Designing a helical minibinder for the bacterial glycine cleavage system H protein

Target, the glycine cleavage system H protein: MSQVPEDLKYTRNHEWVRVEADGSVTVGITEHAQESLGDLVFVEPPEAGTQVQAEEACAVVESVKAASDVYAPISGEVTQGNEALADNPEAVNTDPYGDGWIMRIQPADTSEIDGLLDAAAYQELVADEG

Starting binder, 90 residues: SEAERLFREMEELKERIRRLRRKVRKGADEEDVRELKEVPREYFHLKIEYRRRFGEEGDERLKRALRELKRKLREVIKLLREMLEEQENQ

A model of the two together, with the target as the first chain:
Amino acid sequence: MSQVPEDLKYTRNHEWVRVEADGSVTVGITEHAQESLGDLVFVEPPEAGTQVQAEEACAVVESVKAASDVYAPISGEVTQGNEALADNPEAVNTDPYGDGWIMRIQPADTSEIDGLLDAAAYQELVADEG
Amino acid sequence: SEAERLFREMEELKERIRRLRRKVRKGADEEDVRELKEVPREYFHLKIEYRRRFGEEGDERLKRALRELKRKLREVIKLLREMLEEQENQ
């Protein structure tokens, strides 16, 4: 049973978003997404300084089973990619909402966050696709 | 020099990827899957070291070598995926 933390926002592409106290957002893929991919062998976060638009592909996750792009949930500047994934890509599998985070973004327009799915809407989306 | 050392390490990893690709084409096994988990780590270590030592100004030969490594690595991952899918369907 995939966990969907209630304090996060979500996208239709199975990204999760945590709004941090300083207004930046942290982004990763959901437990549902990592279960579908299987054990990751290649995770390439975006470089710090990268400008992204909402729904733009900006990172890659790849397993021997599947490959997927990771899309920016909102427009802004990437302030940090998770470099720990270089040594430890399995963190995305084992701790998707914690150590498995992929990137941090400084939003250009915080109103875009309001358009993201809450946990209940995301759970419904996953149930409908399943 | 730091650039020459890094270039040699990149070339060595490229040769390792070539050997892995040849093994996967002949039939993937558990050792190939294990090696495919190690090679991305080596690639990212080289990329991080390159960025730290040469920054945004860079070195064109090293940049090109990293780009080639990533492309070849991802091609081998895709090849392994296709081979494992075929084995599973038999």

The site centers on a target strand carrying the hydrophobic V41 and F42. Around them lie the acidic target residues D39, E44, E47, E62, E83 and D87, and a loop running from S63 to A66. All structures and outcomes here are computed rather than measured, and reflect how a structure prediction model judges each variant's interface.

On helix 2 of the starting binder, K37 and P40 touch target V41, Y43 and F44 meet target F42, and R41, H45, K47 and R51 face the target's acids. On binder helix 3, K70, L73, R74 and I77 gather around target F42, while L80, R81 and L84 reach the loop. Each step makes a change to the template, meaning the best design so far, and is compared with it.

1. V24I probably leaves the binder holding the target more tightly, according to the prediction. Position 24 is on binder helix 1, and neither valine nor the larger isoleucine keeps contact with the target. Elsewhere, binder K37 leaves target V41, and target E62 loses its packing with binder I77 and its salt bridge to binder R81. These contacts do not explain the gain, which might come from packing within the binder. V24I enters the template.

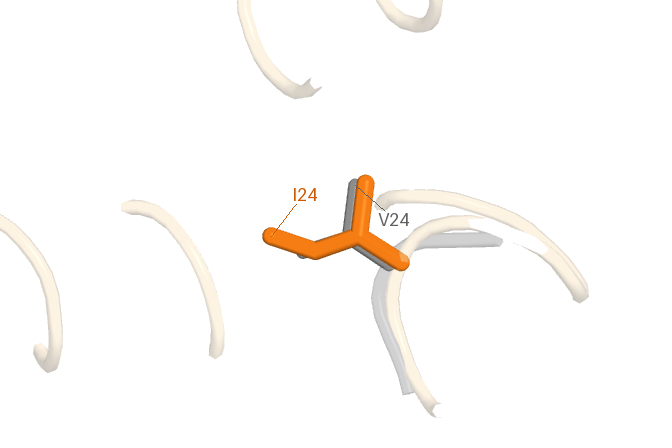
V24I, with the old side chain gray and the new one orange; target residues, blue in close-ups, are too distant to appear here. These views use one predicted model apiece and draw its polar contacts as dashes; the description keeps to bonds found in a majority of the models.

2. Swap in H45N and the design ends up a much weaker binder in the prediction. On helix 2, the histidine rests against target D87 and hydrogen bonds to it. The asparagine variant cannot be placed reliably on the target. Asparagine can also donate a hydrogen bond, so the ring's reach or packing surface may be what matters. H45 stays.

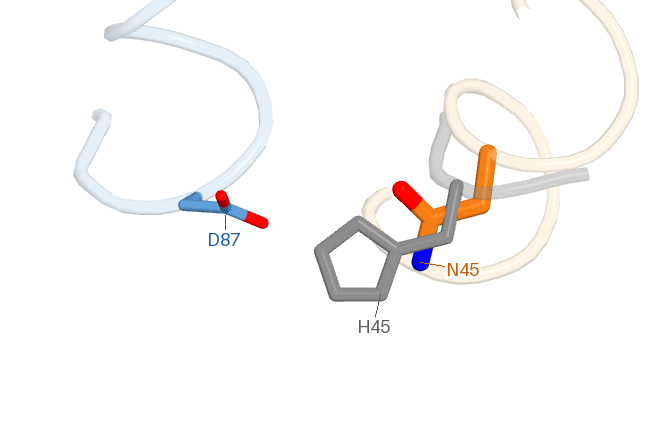
H45N beside target D87.

3. The modeled complex suggests that R51Y loosens binding relative to the template. This helix 2 arginine forms salt bridges with target E47 and E83, whereas tyrosine finds no lasting partner. The lost bridges need not be the cause, since a bulky aromatic ring may itself be a poor fit beside this acidic patch. The change is dropped.

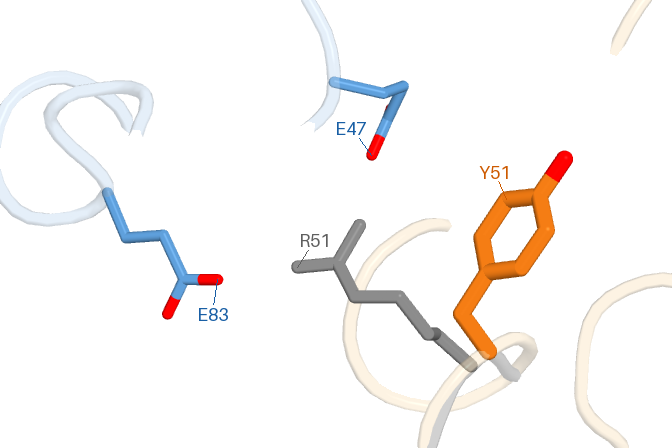
R51Y with target E47 and E83.

4. R81W likely makes for a far looser binder in the model. From helix 3, arginine hydrogen bonds to the backbone of target S63 and lies along V64, K65 and A66. Tryptophan still touches target V64 and K65 but loses the rest, while binder K37 returns to target V41. The loop seems to suit a long, flexible hydrogen bond donor better than a rigid ring, and R81 is kept.

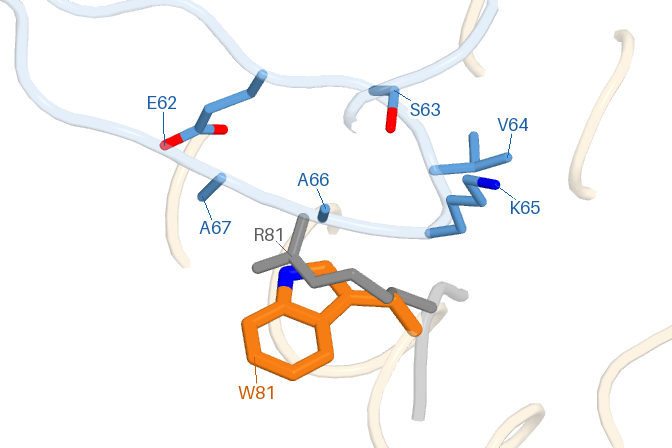
R81W against target residues E62 through A67.

5. For the K47R variant, we'd expect binding to be much weaker than the template's. The helix 2 lysine pairs with both target E44 and E47, but arginine pairs only with E44. The charge is unchanged, which points to geometry: the compact ammonium group may fit between these carboxylates better than a broad guanidinium. K47 remains.

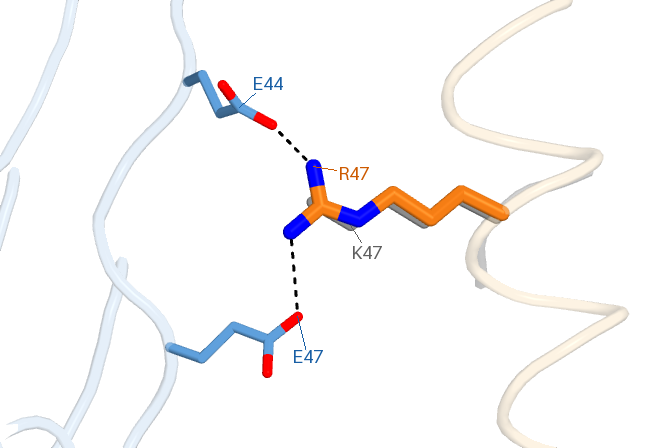
K47R with target E44 and E47.

6. L73F probably leaves the binder with a far weaker predicted grip. Leucine on helix 3 sits against target F42, and with phenylalanine the model finds no dependable binding arrangement. Aromatic rings can stack well, but several binder side chains already surround target F42, and there may be no room for a larger one. The template keeps L73.

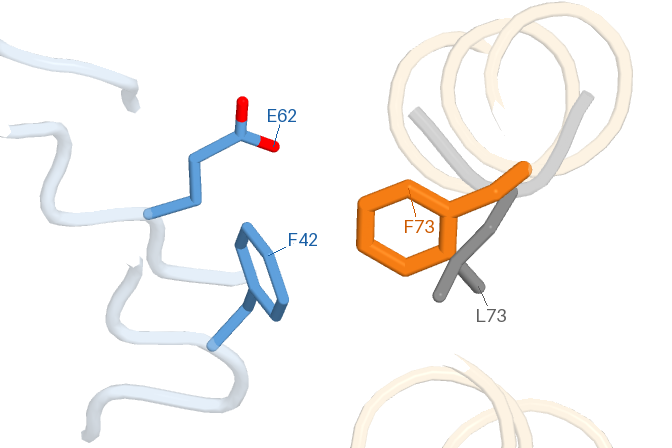
L73F near target F42 and E62.

7. Swap in R74K and predicted binding ends up weaker. In the template, this helix 3 arginine touches target F42 and V60 and forms a salt bridge with E62. Lysine touches target F42 and E62 but gives up V60 and the bridge, and binder R81 pairs with target E62 instead. Arginine's longer reach and flat tip plausibly let it combine packing with charge pairing, and it is retained.

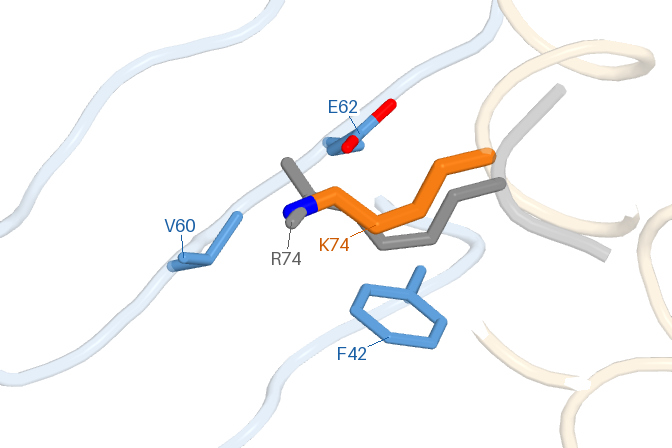
R74K with target F42, V60 and E62.

8. The model suggests that I77D greatly loosens binding. Isoleucine on helix 3 covers target V41 and F42, while the aspartate variant has no trustworthy placement. Burying a carboxylate on a hydrophobic patch, close to the negative target E62, is presumably costly. I77 stays.

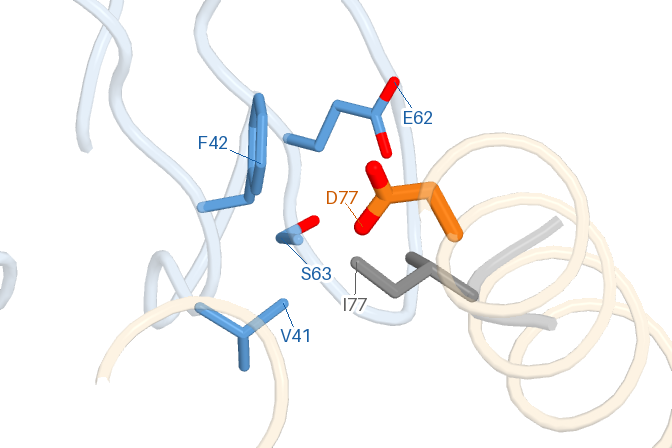
I77D overlaid on the template's pose, with target V41, F42, E62 and S63.

9. R81H likely makes modeled binding far looser than the template's. Arginine spans the target loop from S63 to A66, but with histidine the arrangement of the complex becomes uncertain. Histidine is shorter and mostly neutral, so it may fail to reach the backbone of target S63. The change is set aside.

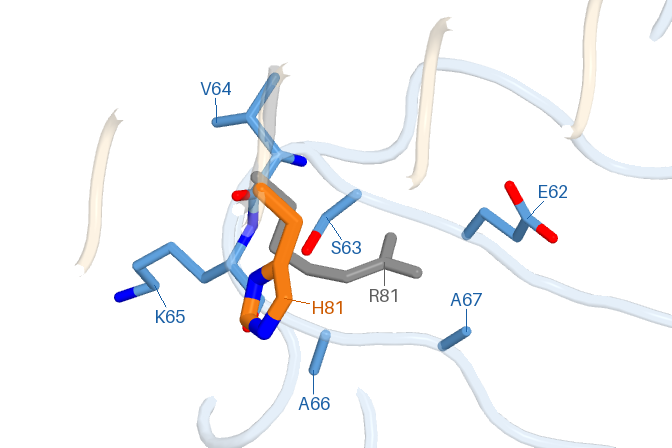
R81H overlaid on the template's pose, with target residues E62 through A67.

10. For R41E, we'd expect much weaker binding. In the template, this helix 2 arginine leans on target D87 and hydrogen bonds to its backbone. The glutamate variant gives no reliable complex to inspect, but repulsion between the new carboxylate and target D87 is a reasonable explanation. The template is unchanged.

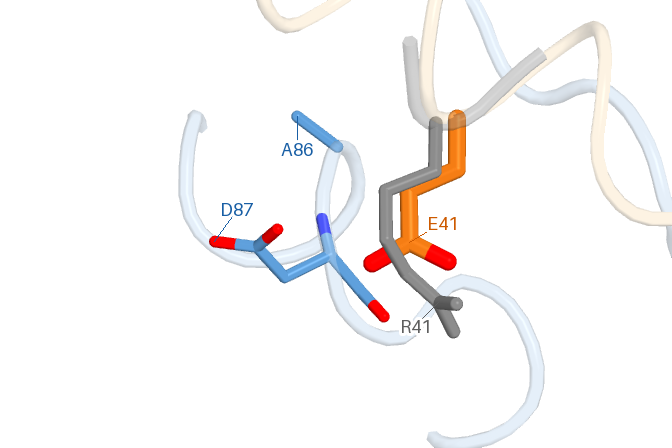
R41E overlaid on the template's pose, with target A86 and D87.

11. P40Y probably leaves the binder attached far less tightly, the model indicates. Proline on helix 2 touches target V41, and tyrosine reaches F42 as well. Binder V33 and K37 gain contact with target V64 and V41, respectively, and binder R41 trades its backbone hydrogen bond to target D87 for a salt bridge. Binder L73, however, comes off target F42. The large ring may unsettle the central packing despite the added contacts, and P40 is kept.

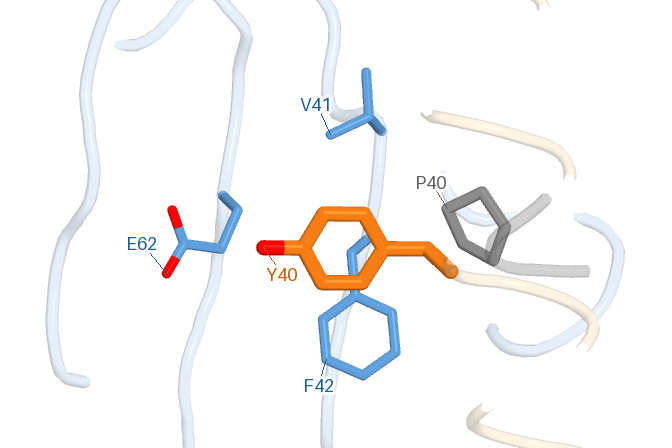
P40Y with target V41, F42 and E62.

12. Swap in I77T and the design is predicted to end up a much weaker binder. Isoleucine's contacts with target V41 and F42 give way to an uncertain docking. Threonine keeps the branched shape but is smaller and polar, which suggests that even an uncharged replacement needs enough hydrophobic surface here. I77 again stays.

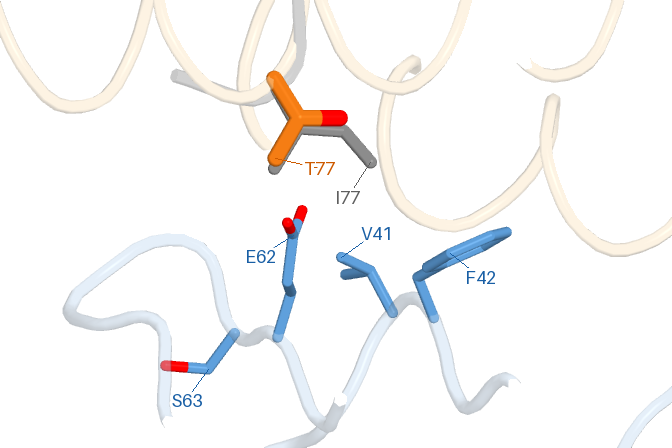
I77T near target V41, F42, E62 and S63.

13. Modeling suggests that R81L sharply loosens binding compared with the template. Leucine could in principle pack against target V64, but its side chain cannot replace arginine's hydrogen bond to target S63, and no convincing complex emerges. Hydrophobic contact alone appears insufficient at this loop. R81 remains.

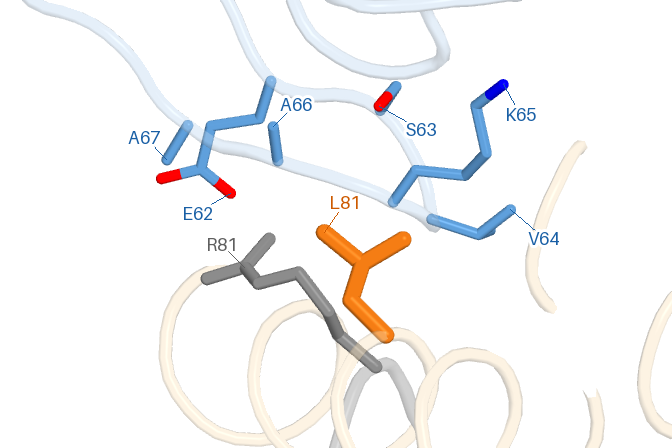
R81L overlaid on the template's pose, with target residues E62 through A67.

14. R74V likely makes a far looser binder in the prediction. Arginine links target F42, V60 and E62, whereas the valine variant's position on the target is unresolved. Valine lacks both length and charge, which may be why it costs more than lysine does. It is not adopted.

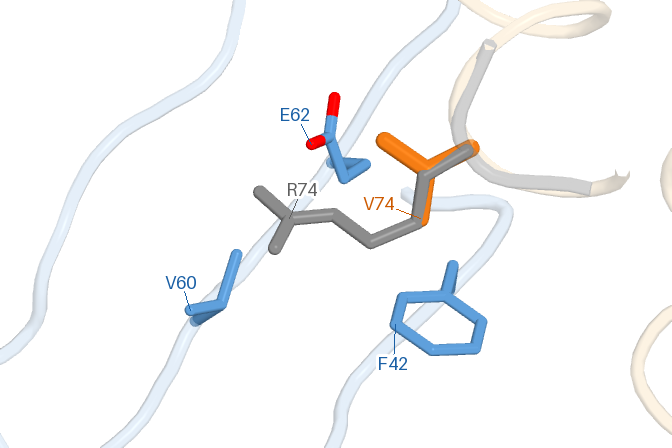
R74V with target F42, V60 and E62.

15. For the R41K variant, we'd expect binding to be much stronger than the template's. Lysine still rests on target D87, though without arginine's backbone hydrogen bond, and one helical turn away binder K37 gains a salt bridge to target D39. A slimmer positive side chain may let helix 2 settle more favorably against the acidic surface. R41K joins V24I in the template.

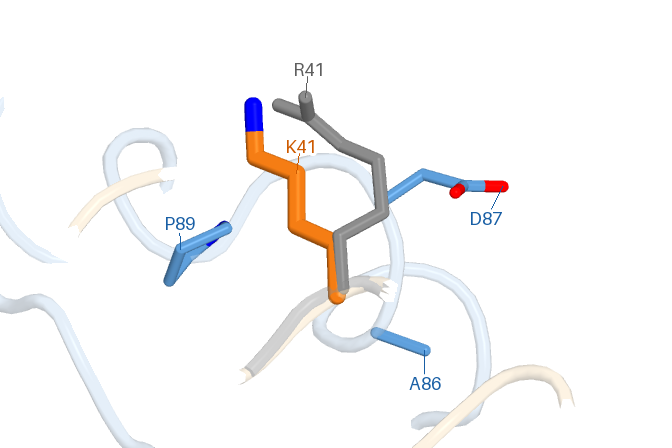
R41K with target A86, D87 and P89.

16. F44Q probably leaves predicted binding less tight than the new template's. Phenylalanine on helix 2 contacts target F42, V43, E44 and A86. Glutamine hydrogen bonds to the backbone of target V43 but packs only against A86, and the salt bridges from binder K37 to target D39 and binder K47 to target E47 disappear. The new bond apparently cannot make up for the ring's broad packing, and F44 stays.

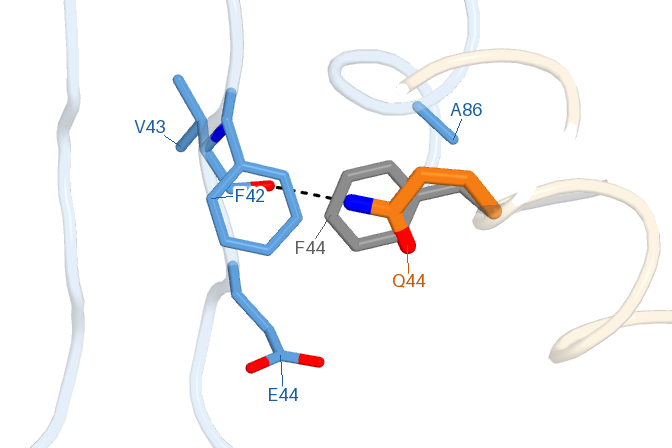
F44Q with target F42, V43, E44 and A86.

17. Swap in K37R and the design is expected to bind about as well as the template. Lysine and arginine each form a salt bridge from helix 2 to target D39, so this position seems to accept either shape of positive side chain. With no clear gain, K37 is kept.

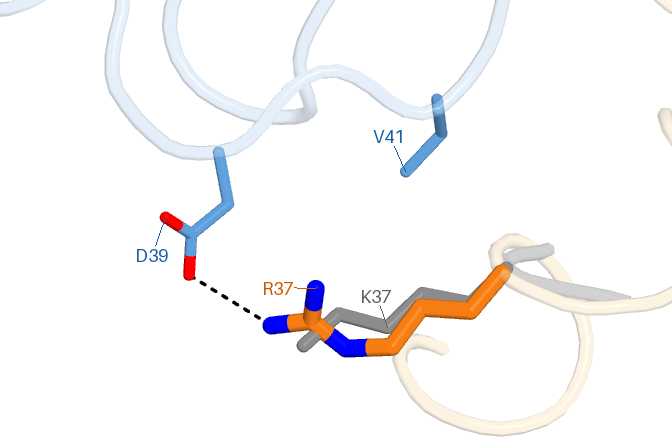
K37R near target D39 and V41.

18. The model suggests that P40L greatly loosens binding. Proline fits against target V41, but the leucine variant cannot be docked with confidence. Taken together with tyrosine, this suggests that the position needs a compact residue, or depends on the way proline shapes helix 2. P40 remains.

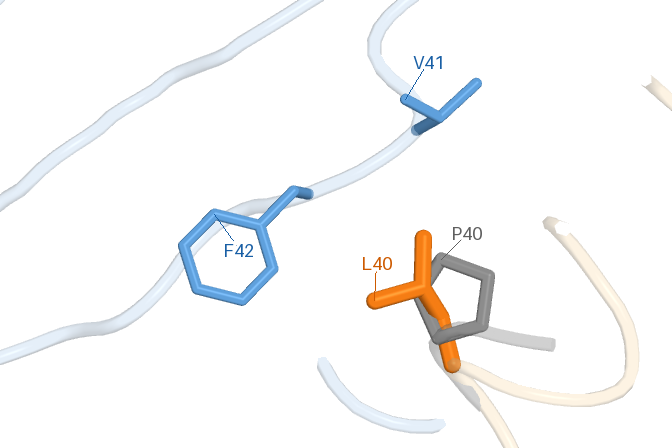
P40L with target V41 and F42.

19. R51T likely makes modeled binding neither tighter nor looser. Threonine gives up the salt bridges to target E47 and E83 and forms no stable contact in their place. Those bridges therefore seem to contribute little, and tyrosine's penalty may come from its bulk, although that step uses an earlier template. R51 is retained.

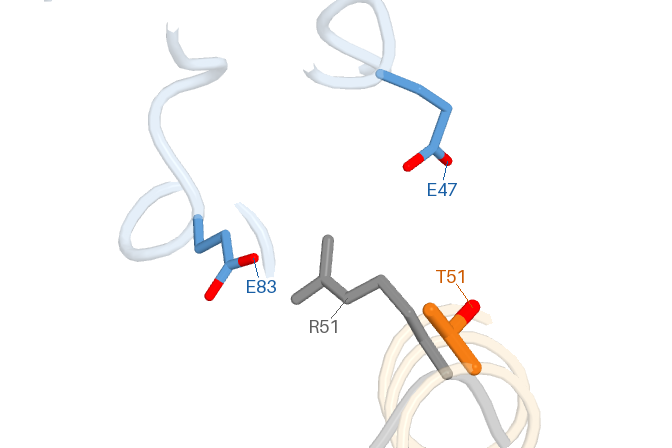
R51T with target E47 and E83.

The best design is V24I/R41K. It is predicted to bind far more strongly than the starting binder, and its interface is modeled with confidence.

Final binder: SEAERLFREMEELKERIRRLRRKIRKGADEEDVRELKEVPKEYFHLKIEYRRRFGEEGDERLKRALRELKRKLREVIKLLREMLEEQENQ

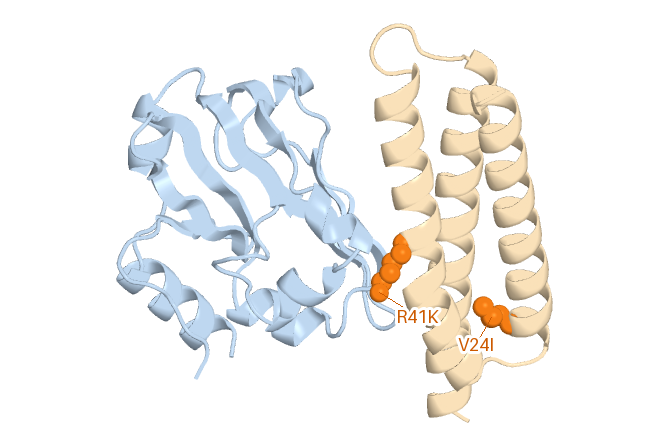
The whole final complex, with the target pale blue, the binder pale orange and the V24I/R41K side chains as orange spheres.

For this target, the predictions favor a closely fitted nonpolar center over target V41 and F42. On the binder, that means a compact proline at 40, an aromatic ring at 44, leucine at 73 and isoleucine at 77. They argue against extra bulk at 40 or 73 and polar replacements at 44 or 77. Binder Y43 and K70 also contact this center, but their importance is untested. Away from the interface, isoleucine is favored over valine at binder position 24.

Around the center, the predictions favor particular polar and positive side chains on the binder: K41 and H45 at target D87, K47 between target E44 and E47, R74 at target E62, and R81 along the target's S63 to A66 loop. Avoid a negative charge facing target D87, and do not assume that lysine and arginine are interchangeable, since the model prefers lysine at binder positions 41 and 47 but arginine at 74. There is more freedom at binder position 37, which accepts either, and at 51, which tolerates a small threonine but fares worse with tyrosine.